# Substitutions in a minibinder against a Lactuca S-protein homolog

Target, an S-protein homolog from Lactuca: MHIIDSEIQNLIVHVLSKDNDLGNYTMTINDEFHWDFRRNFGETTEFSGHFYWMTSDNQIYQEVEFSVFNNHIADECGNKLLKTNKCFWLVKSDGFYFAKGSPSDLMFKYTWPH

Starting minibinder, 64 residues: VHEYVLTAREKAALRRVKRELGDDDRALRAYARAEVERKYKGLEHEKPGESFYQAILRYLRALR

Co-folded model of the target and the binder:
Amino acid sequence: MHIIDSEIQNLIVHVLSKDNDLGNYTMTINDEFHWDFRRNFGETTEFSGHFYWMTSDNQIYQEVEFSVFNNHIADECGNKLLKTNKCFWLVKSDGFYFAKGSPSDLMFKYTWPH
Amino acid sequence: VHEYVLTAREKAALRRVKRELGDDDRALRAYARAEVERKYKGLEHEKPGESFYQAILRYLRALR
């Protein structure tokens, strides 16, 4: 899974699951955050993402939370046998875009609350 | 990933670790590596882990 900051000057990302809390990471334009995992046999793997669009003085301008990985997204990312779950979330000023295979052919999924 | 942000709880734990390990840099690095392995247990890539590792180590080395 990949999260790319495409347009947000000061972004904080927090990815977590029931097994891992990856903590808060600051990102700027063109930064990428990625992690890889194997799906447990017979278990549902789910990661949530918390996104904070920050002002230059480190105040929260906007925030949103959604599932960045679940069974539906896993099916869209393709076969685990190919050794890569190469799926991408691109964070833009108008919202969140999803892509598979490469960070191209974007599909709009969510907006910022404003 | 650009930079990991330590929480207040994490900083408090690191201050205790520094009191126990002092300036023993090998021991500080070993502690930081163990914390990365615990946070990212079961994950196949360590790129975010490197940012966390450096954040821990930088904080520990800056403490007196």

The site combines strand residues of the target, including Tyr25 to Met27 and Asp31 to Trp35, with loops at Asn20 to Asn24 and Asp36 to Phe37. The binder meets it through its N-terminal segment and through a stretch running from helix 2, across a loop, into helix 3. Every structure described here, and every gain, loss or absence of effect, is a computational estimate rather than a measurement. Each round is compared with the parent sequence, meaning the best design up to that point.

## Round 1: E44D + S51E

Binder Glu44, in the loop between the helices, rests against target Asp36 and shares a backbone hydrogen bond with it, while Ser51 in helix 3 grazes target Tyr25. Incorporating E44D + S51E is predicted to boost affinity greatly, and both substitutions enter the parent sequence.

Asp44 keeps the same contacts despite lying near the like charge of Asp36, and Glu51 remains peripheral. Binder Leu43 gains contact with target Leu22. The loop may sit better, although this round alone cannot apportion the credit.

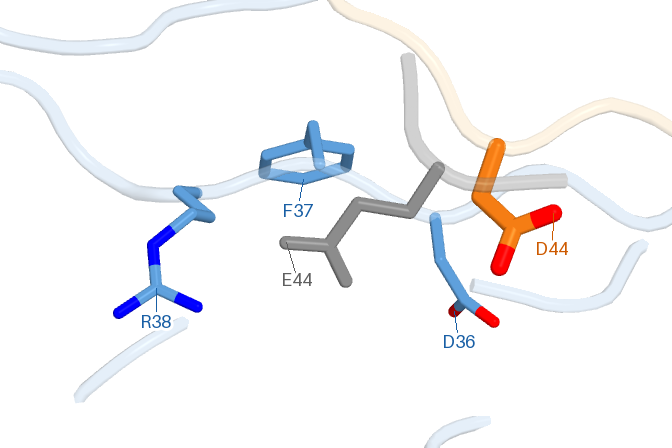
E44D beside target Asp36, Phe37 and Arg38, with the old side chain in gray, the new one in orange and target residues in blue. These views use one predicted model apiece and draw its polar contacts as dashes; the description keeps to bonds found in a majority of the models.

## Round 2: D44E

Binder Asp44, paired with target Asp36, returns to glutamate while Glu51 stays. Computationally, this variant binds very unfavorably compared with the parent sequence. No reliable bound arrangement emerges. The comparison isolates position 44 and suggests that, in this background, the loop accommodates an extra methylene group poorly.

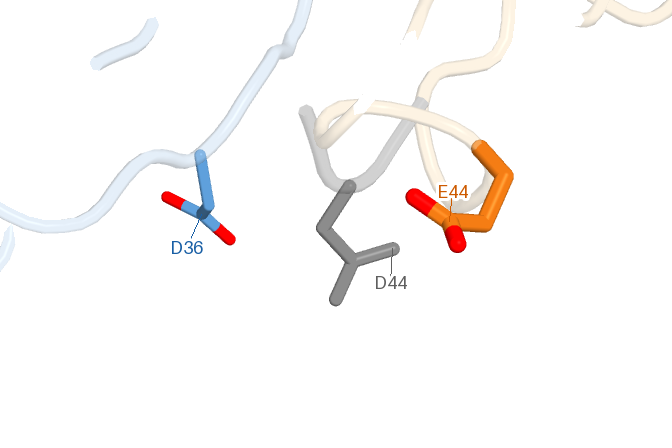
D44E near target Asp36, with the variant overlaid on the parent's pose.

## Round 3: L43Y + D44E

Binder Leu43, which lies against target Asn20 and Leu22, becomes tyrosine, and Asp44 is lengthened beside target Asp36. The variant's predicted affinity sinks far below that of the parent sequence. It cannot be placed with confidence, and because D44E alone does the same, the effect of tyrosine remains unknown.

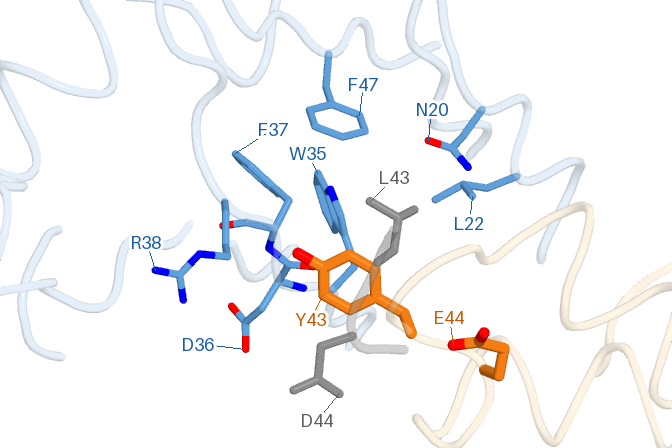
L43Y + D44E on the parent's pose, among target residues including Asn20, Leu22, Trp35 and Asp36.

## Round 4: E3Q

Binder Glu3 hydrogen-bonds through its backbone to both the backbone and the side chain of target Thr26. E3Q seems not to matter for predicted binding, and the parent sequence keeps glutamate. Gln3 makes the same bonds, which probably explains why the side-chain charge is dispensable.

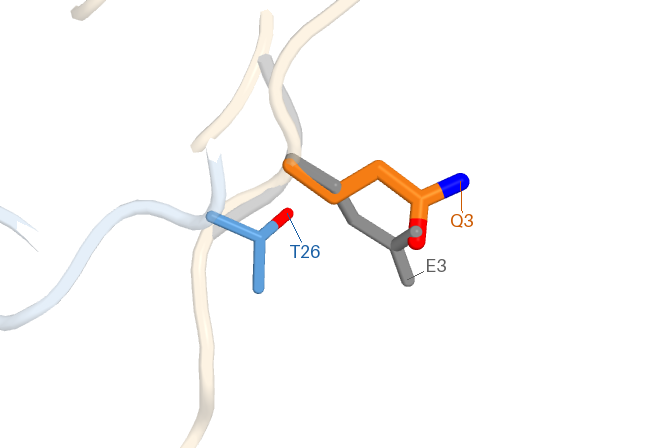
E3Q beside target Thr26.

## Round 5: Y40H

Binder Tyr40, in helix 2, leans on target Leu22 and hydrogen-bonds to target Tyr25. The Y40H substitution hurts modelled binding severely. His40 only brushes target Asn20, Leu22 and Tyr25, and binder Pro48 loses its packing against Tyr25. The smaller, more polar ring is probably a poor partner for the nonpolar leucine.

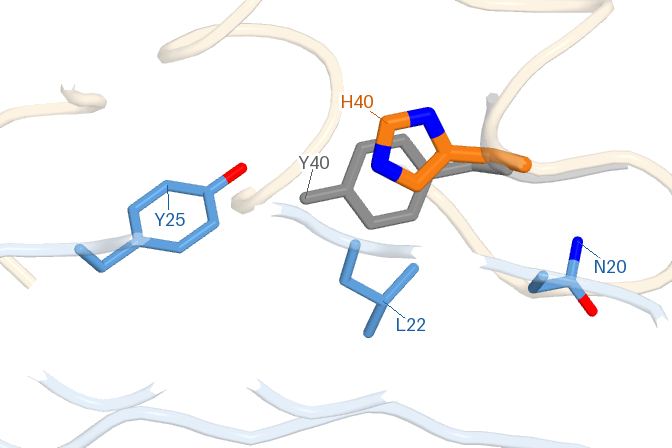
Y40H with target Asn20, Leu22 and Tyr25.

## Round 6: Y40F

This substitution removes the hydroxyl through which binder Tyr40 bonds to target Tyr25, leaving the ring that meets target Leu22. With Y40F in place, the binder is expected to bind better, and the variant becomes the parent sequence.

Phe40 retains the Leu22 contact without the hydrogen bond, and the charges of binder Asp44 and target Asp36 are no longer close. Taken with Y40H, this suggests that nonpolar packing matters more here than hydrogen bonding.

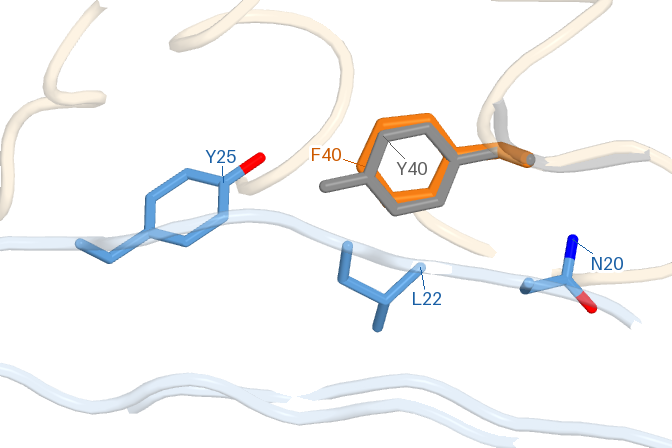
Y40F with target Asn20, Leu22 and Tyr25.

## Round 7: D44E

Binder Asp44, still paired with the backbone of target Asp36, becomes glutamate in the Phe40 background. Incorporating D44E is predicted to reduce affinity sharply. The complex is again unresolved, which supports the inference that side-chain length matters here whichever of the two aromatic residues occupies position 40.

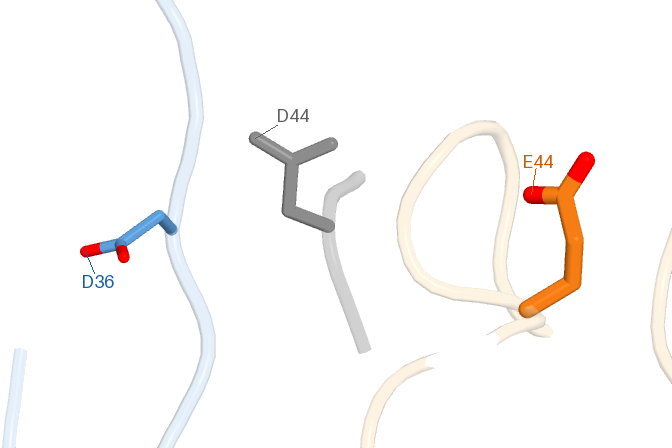
D44E superimposed on the parent's pose next to target Asp36.

## Round 8: E3V + D44E

Both binder positions make backbone hydrogen bonds, Glu3 with target Thr26 and Asp44 with target Asp36. Computationally, the binder carrying E3V + D44E binds far less favorably than the parent sequence. There is no dependable structure to inspect. D44E could account for the whole loss, so valine cannot be judged separately.

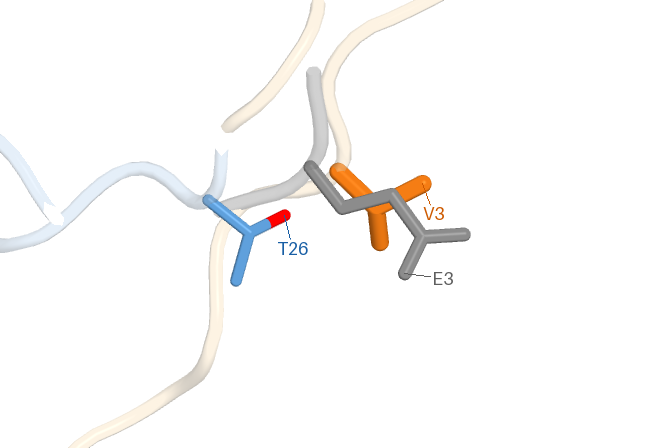
E3V beside target Thr26, with the variant laid over the parent's pose.

## Round 9: E51R

This substitution reverses the charge of binder Glu51, which only skims target Tyr25. The variant's computed affinity stays about level with that of the parent sequence, and Glu51 is retained. Arg51 lies more fully against Tyr25, while binder His2 loses contact with target Met27. These changes may offset each other, and neither charge appears to be preferred.

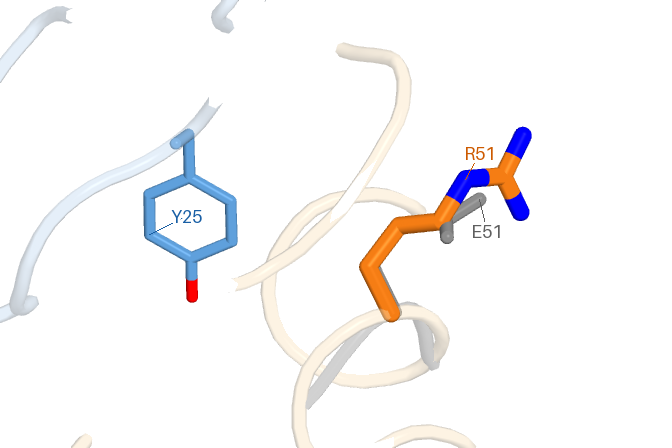
E51R beside target Tyr25.

## Round 10: K39M + D44N

Binder Lys39, in helix 2, lies along target Leu22 and hydrogen-bonds to target Asn20 through its backbone and to the backbone of target Asp21 through its side chain. Binder Asp44 adjoins target Asp36. K39M + D44N seems to hurt predicted binding badly. No trustworthy pose results, and since each substitution removes a charge at the interface, either or both may be responsible.

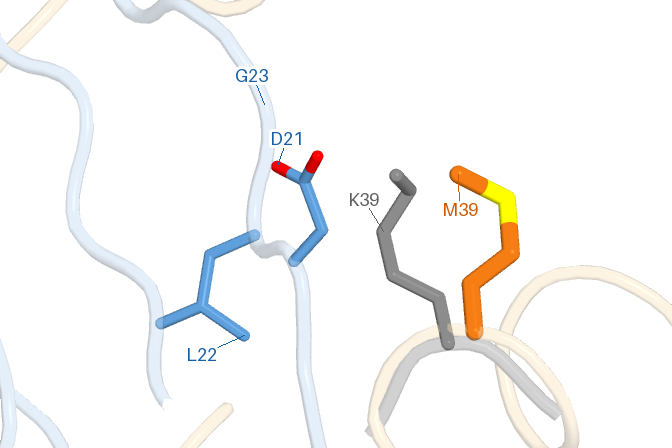
K39M on the parent's pose, facing target Asp21, Leu22 and Gly23.

## Round 11: K41N + P48N

Binder Lys41, in the loop, bonds through its backbone to target Asn20. Binder Pro48, in helix 3, does likewise to target Tyr25 and nestles against that residue and Phe33. The K41N + P48N pair greatly weakens modelled binding. The binder's placement becomes uncertain. Exchanging a rigid, nonpolar proline for asparagine beside aromatic rings is a plausible cause, but neither substitution is isolated.

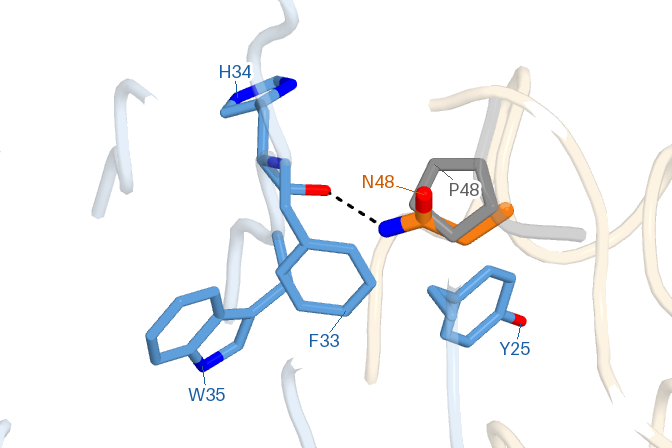
P48N with target Tyr25, Phe33, His34 and Trp35.

## Round 12: K39L

Leucine replaces binder Lys39, which contacts target Asn20, Asp21 and Leu22. With K39L in place, the binder is expected to bind much worse. No convincing complex is obtained. Leucine could in principle pack against Leu22, but it has no amine to offer the Asp21 backbone, suggesting that nonpolar contact alone is insufficient.

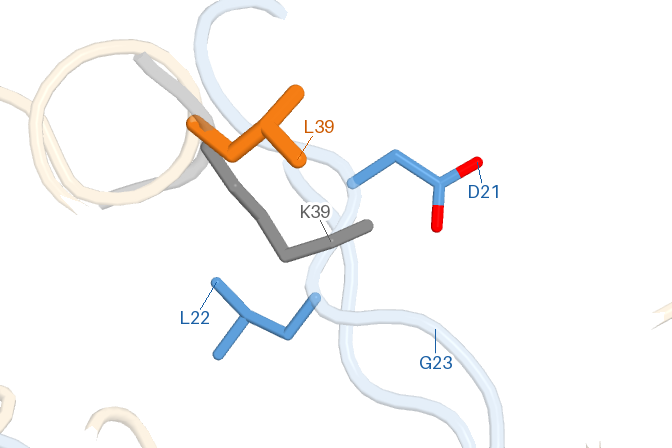
K39L overlaid on the parent's pose beside target Asp21, Leu22 and Gly23.

## Round 13: V5L + K39I

Binder Val5 touches target Asn24 and pairs with its backbone, while Lys39 engages the same target loop from Asn20 to Leu22. Incorporating V5L + K39I is predicted to reduce affinity greatly. New contacts cannot be assigned reliably. Isoleucine lacks the lysine amine, as leucine does, which may explain the loss without implicating V5L.

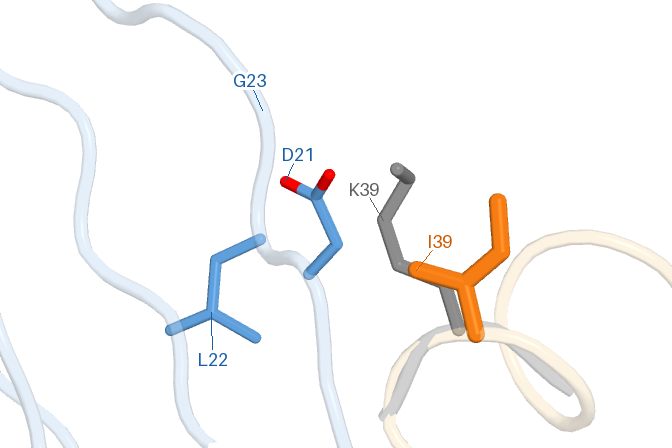
K39I on the parent's pose near target Asp21, Leu22 and Gly23.

## Round 14: H2I

Near the N terminus, binder His2 sits against target Tyr25 and Met27. Its backbone bonds to target Asp31, and its side chain to the backbone of target Glu32. Computationally, the binder carrying H2I binds more favorably than the parent sequence, and the substitution is carried forward.

Ile2 gives up those hydrogen bonds and packs against Tyr25, Met27 and Asp31. A branched aliphatic group probably suits the largely nonpolar surface of tyrosine and methionine better than an imidazole does.

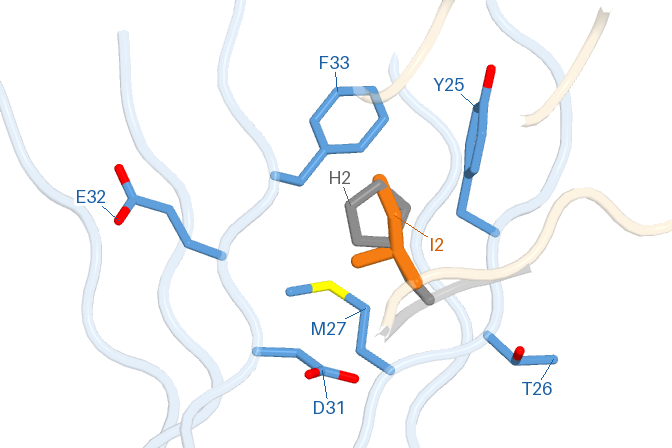
H2I among target Tyr25 to Met27 and Asp31 to Phe33.

## Round 15: I2Y + Y4F

Binder Ile2 contacts target Tyr25, Met27 and Asp31, and binder Tyr4 covers target Gly23 and Tyr25. The I2Y + Y4F variant's predicted affinity falls far below that of the parent sequence.

Tyr2 keeps Tyr25, bonds through its backbone to Asp31 and meets target Glu32 and Phe33, but leaves Met27. Phe4 keeps the partners of Tyr4. Elsewhere, binder Val5 gains target Thr26, binder Leu43 loses target Leu22 and Trp35, and binder Pro48 loses its bond to Tyr25. The bulkier residue at position 2 may shift the whole interface, although the missing hydroxyl at position 4 could also contribute.

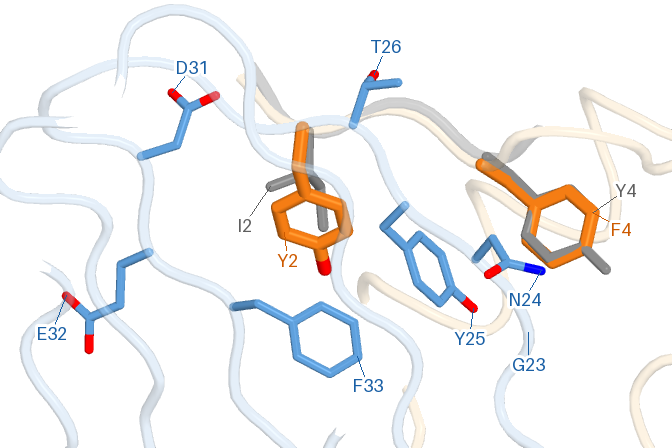
I2Y + Y4F with target Gly23 to Thr26 and Asp31 to Phe33.

## Round 16: Y4W

Tryptophan replaces binder Tyr4 where it rests on target Gly23 and Tyr25. In the prediction, Y4W seems to hurt binding severely. No well-defined pose is available to show why, though the larger indole may not fit so close to the target backbone.

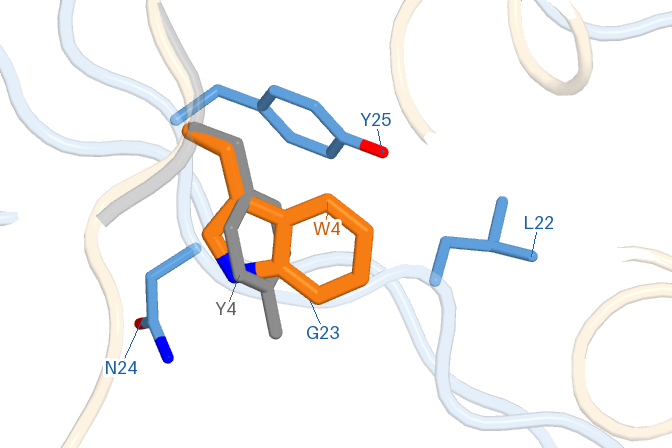
Y4W beside target Leu22, Gly23, Asn24 and Tyr25.

## Round 17: K39G

Glycine removes the side chain through which binder Lys39 reaches target Asp21 and Leu22. The K39G substitution strongly impairs computed binding. The bound position is left in doubt. Glycine may destabilize helix 2, but the similar result with helix-friendly leucine points to the loss of lysine's own interactions.

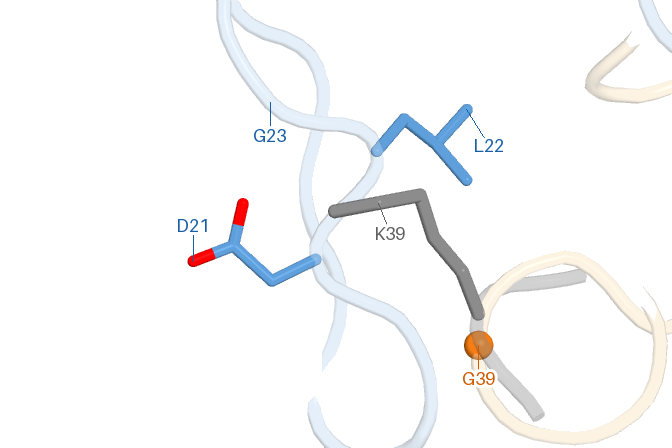
K39G superimposed on the parent's pose with target Asp21, Leu22 and Gly23.

## Round 18: K39S

Serine puts a short polar group in place of binder Lys39, opposite target Asp21 and Leu22. With K39S in place, the binder is expected to bind far worse, and the parent sequence stands. The variant has no secure placement. Serine can donate a hydrogen bond but probably cannot reach Asp21, and it also lacks lysine's charge and aliphatic stem.

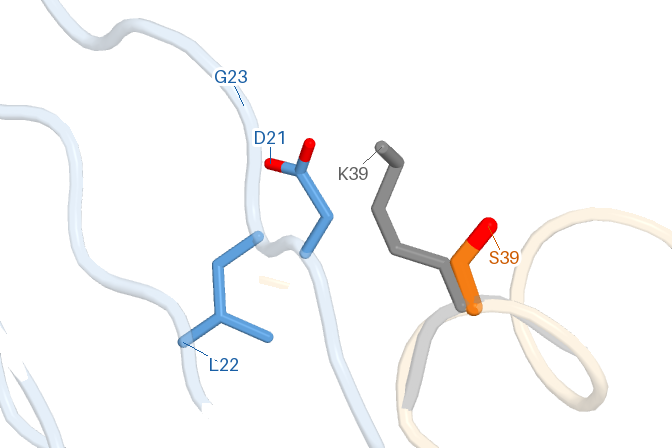
K39S laid over the parent's pose beside target Asp21, Leu22 and Gly23.

## The final design: H2I + Y40F + E44D + S51E

Best sequence of the series: VIEYVLTAREKAALRRVKRELGDDDRALRAYARAEVERKFKGLDHEKPGEEFYQAILRYLRALR

This design is predicted to bind far better than the starting sequence, and its interface is modelled with confidence.

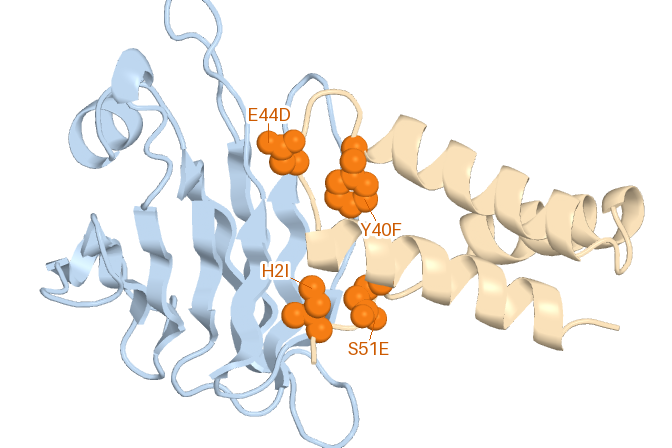
The whole final complex, with the target in pale blue, the binder in pale orange and side chains that differ from the start as orange spheres.

## What the target wants from a binder

The predictions favor an N-terminal segment held by its backbone, with binder Val1, Glu3 and Val5 bonding to target Asp31, Thr26 and Asn24, respectively. Binder position 2 does best with aliphatic isoleucine against target Tyr25 and Met27, and position 4 with tyrosine over target Gly23 and Tyr25. Position 3 tolerates glutamine, much as the peripheral position 51 tolerates arginine.

In the binder's second contact region, they favor a long, positively charged lysine at 39 reaching the target Asp21 backbone, nonpolar phenylalanine at 40 against target Leu22, and short aspartate at 44 beside target Asp36. Binder Lys41 adds a backbone bond, and Leu43 and Pro48 supply nonpolar packing, although none of these is varied alone.

The substitutions to avoid, on these predictions, are aliphatic or small residues at 39, histidine at 40, glutamate at 44 and tryptophan at 4, along with the pairs I2Y + Y4F and K41N + P48N. Side-chain hydrogen bonds appear expendable at positions 2 and 40, where nonpolar packing serves better, whereas lysine's polar tip at 39 appears worth preserving.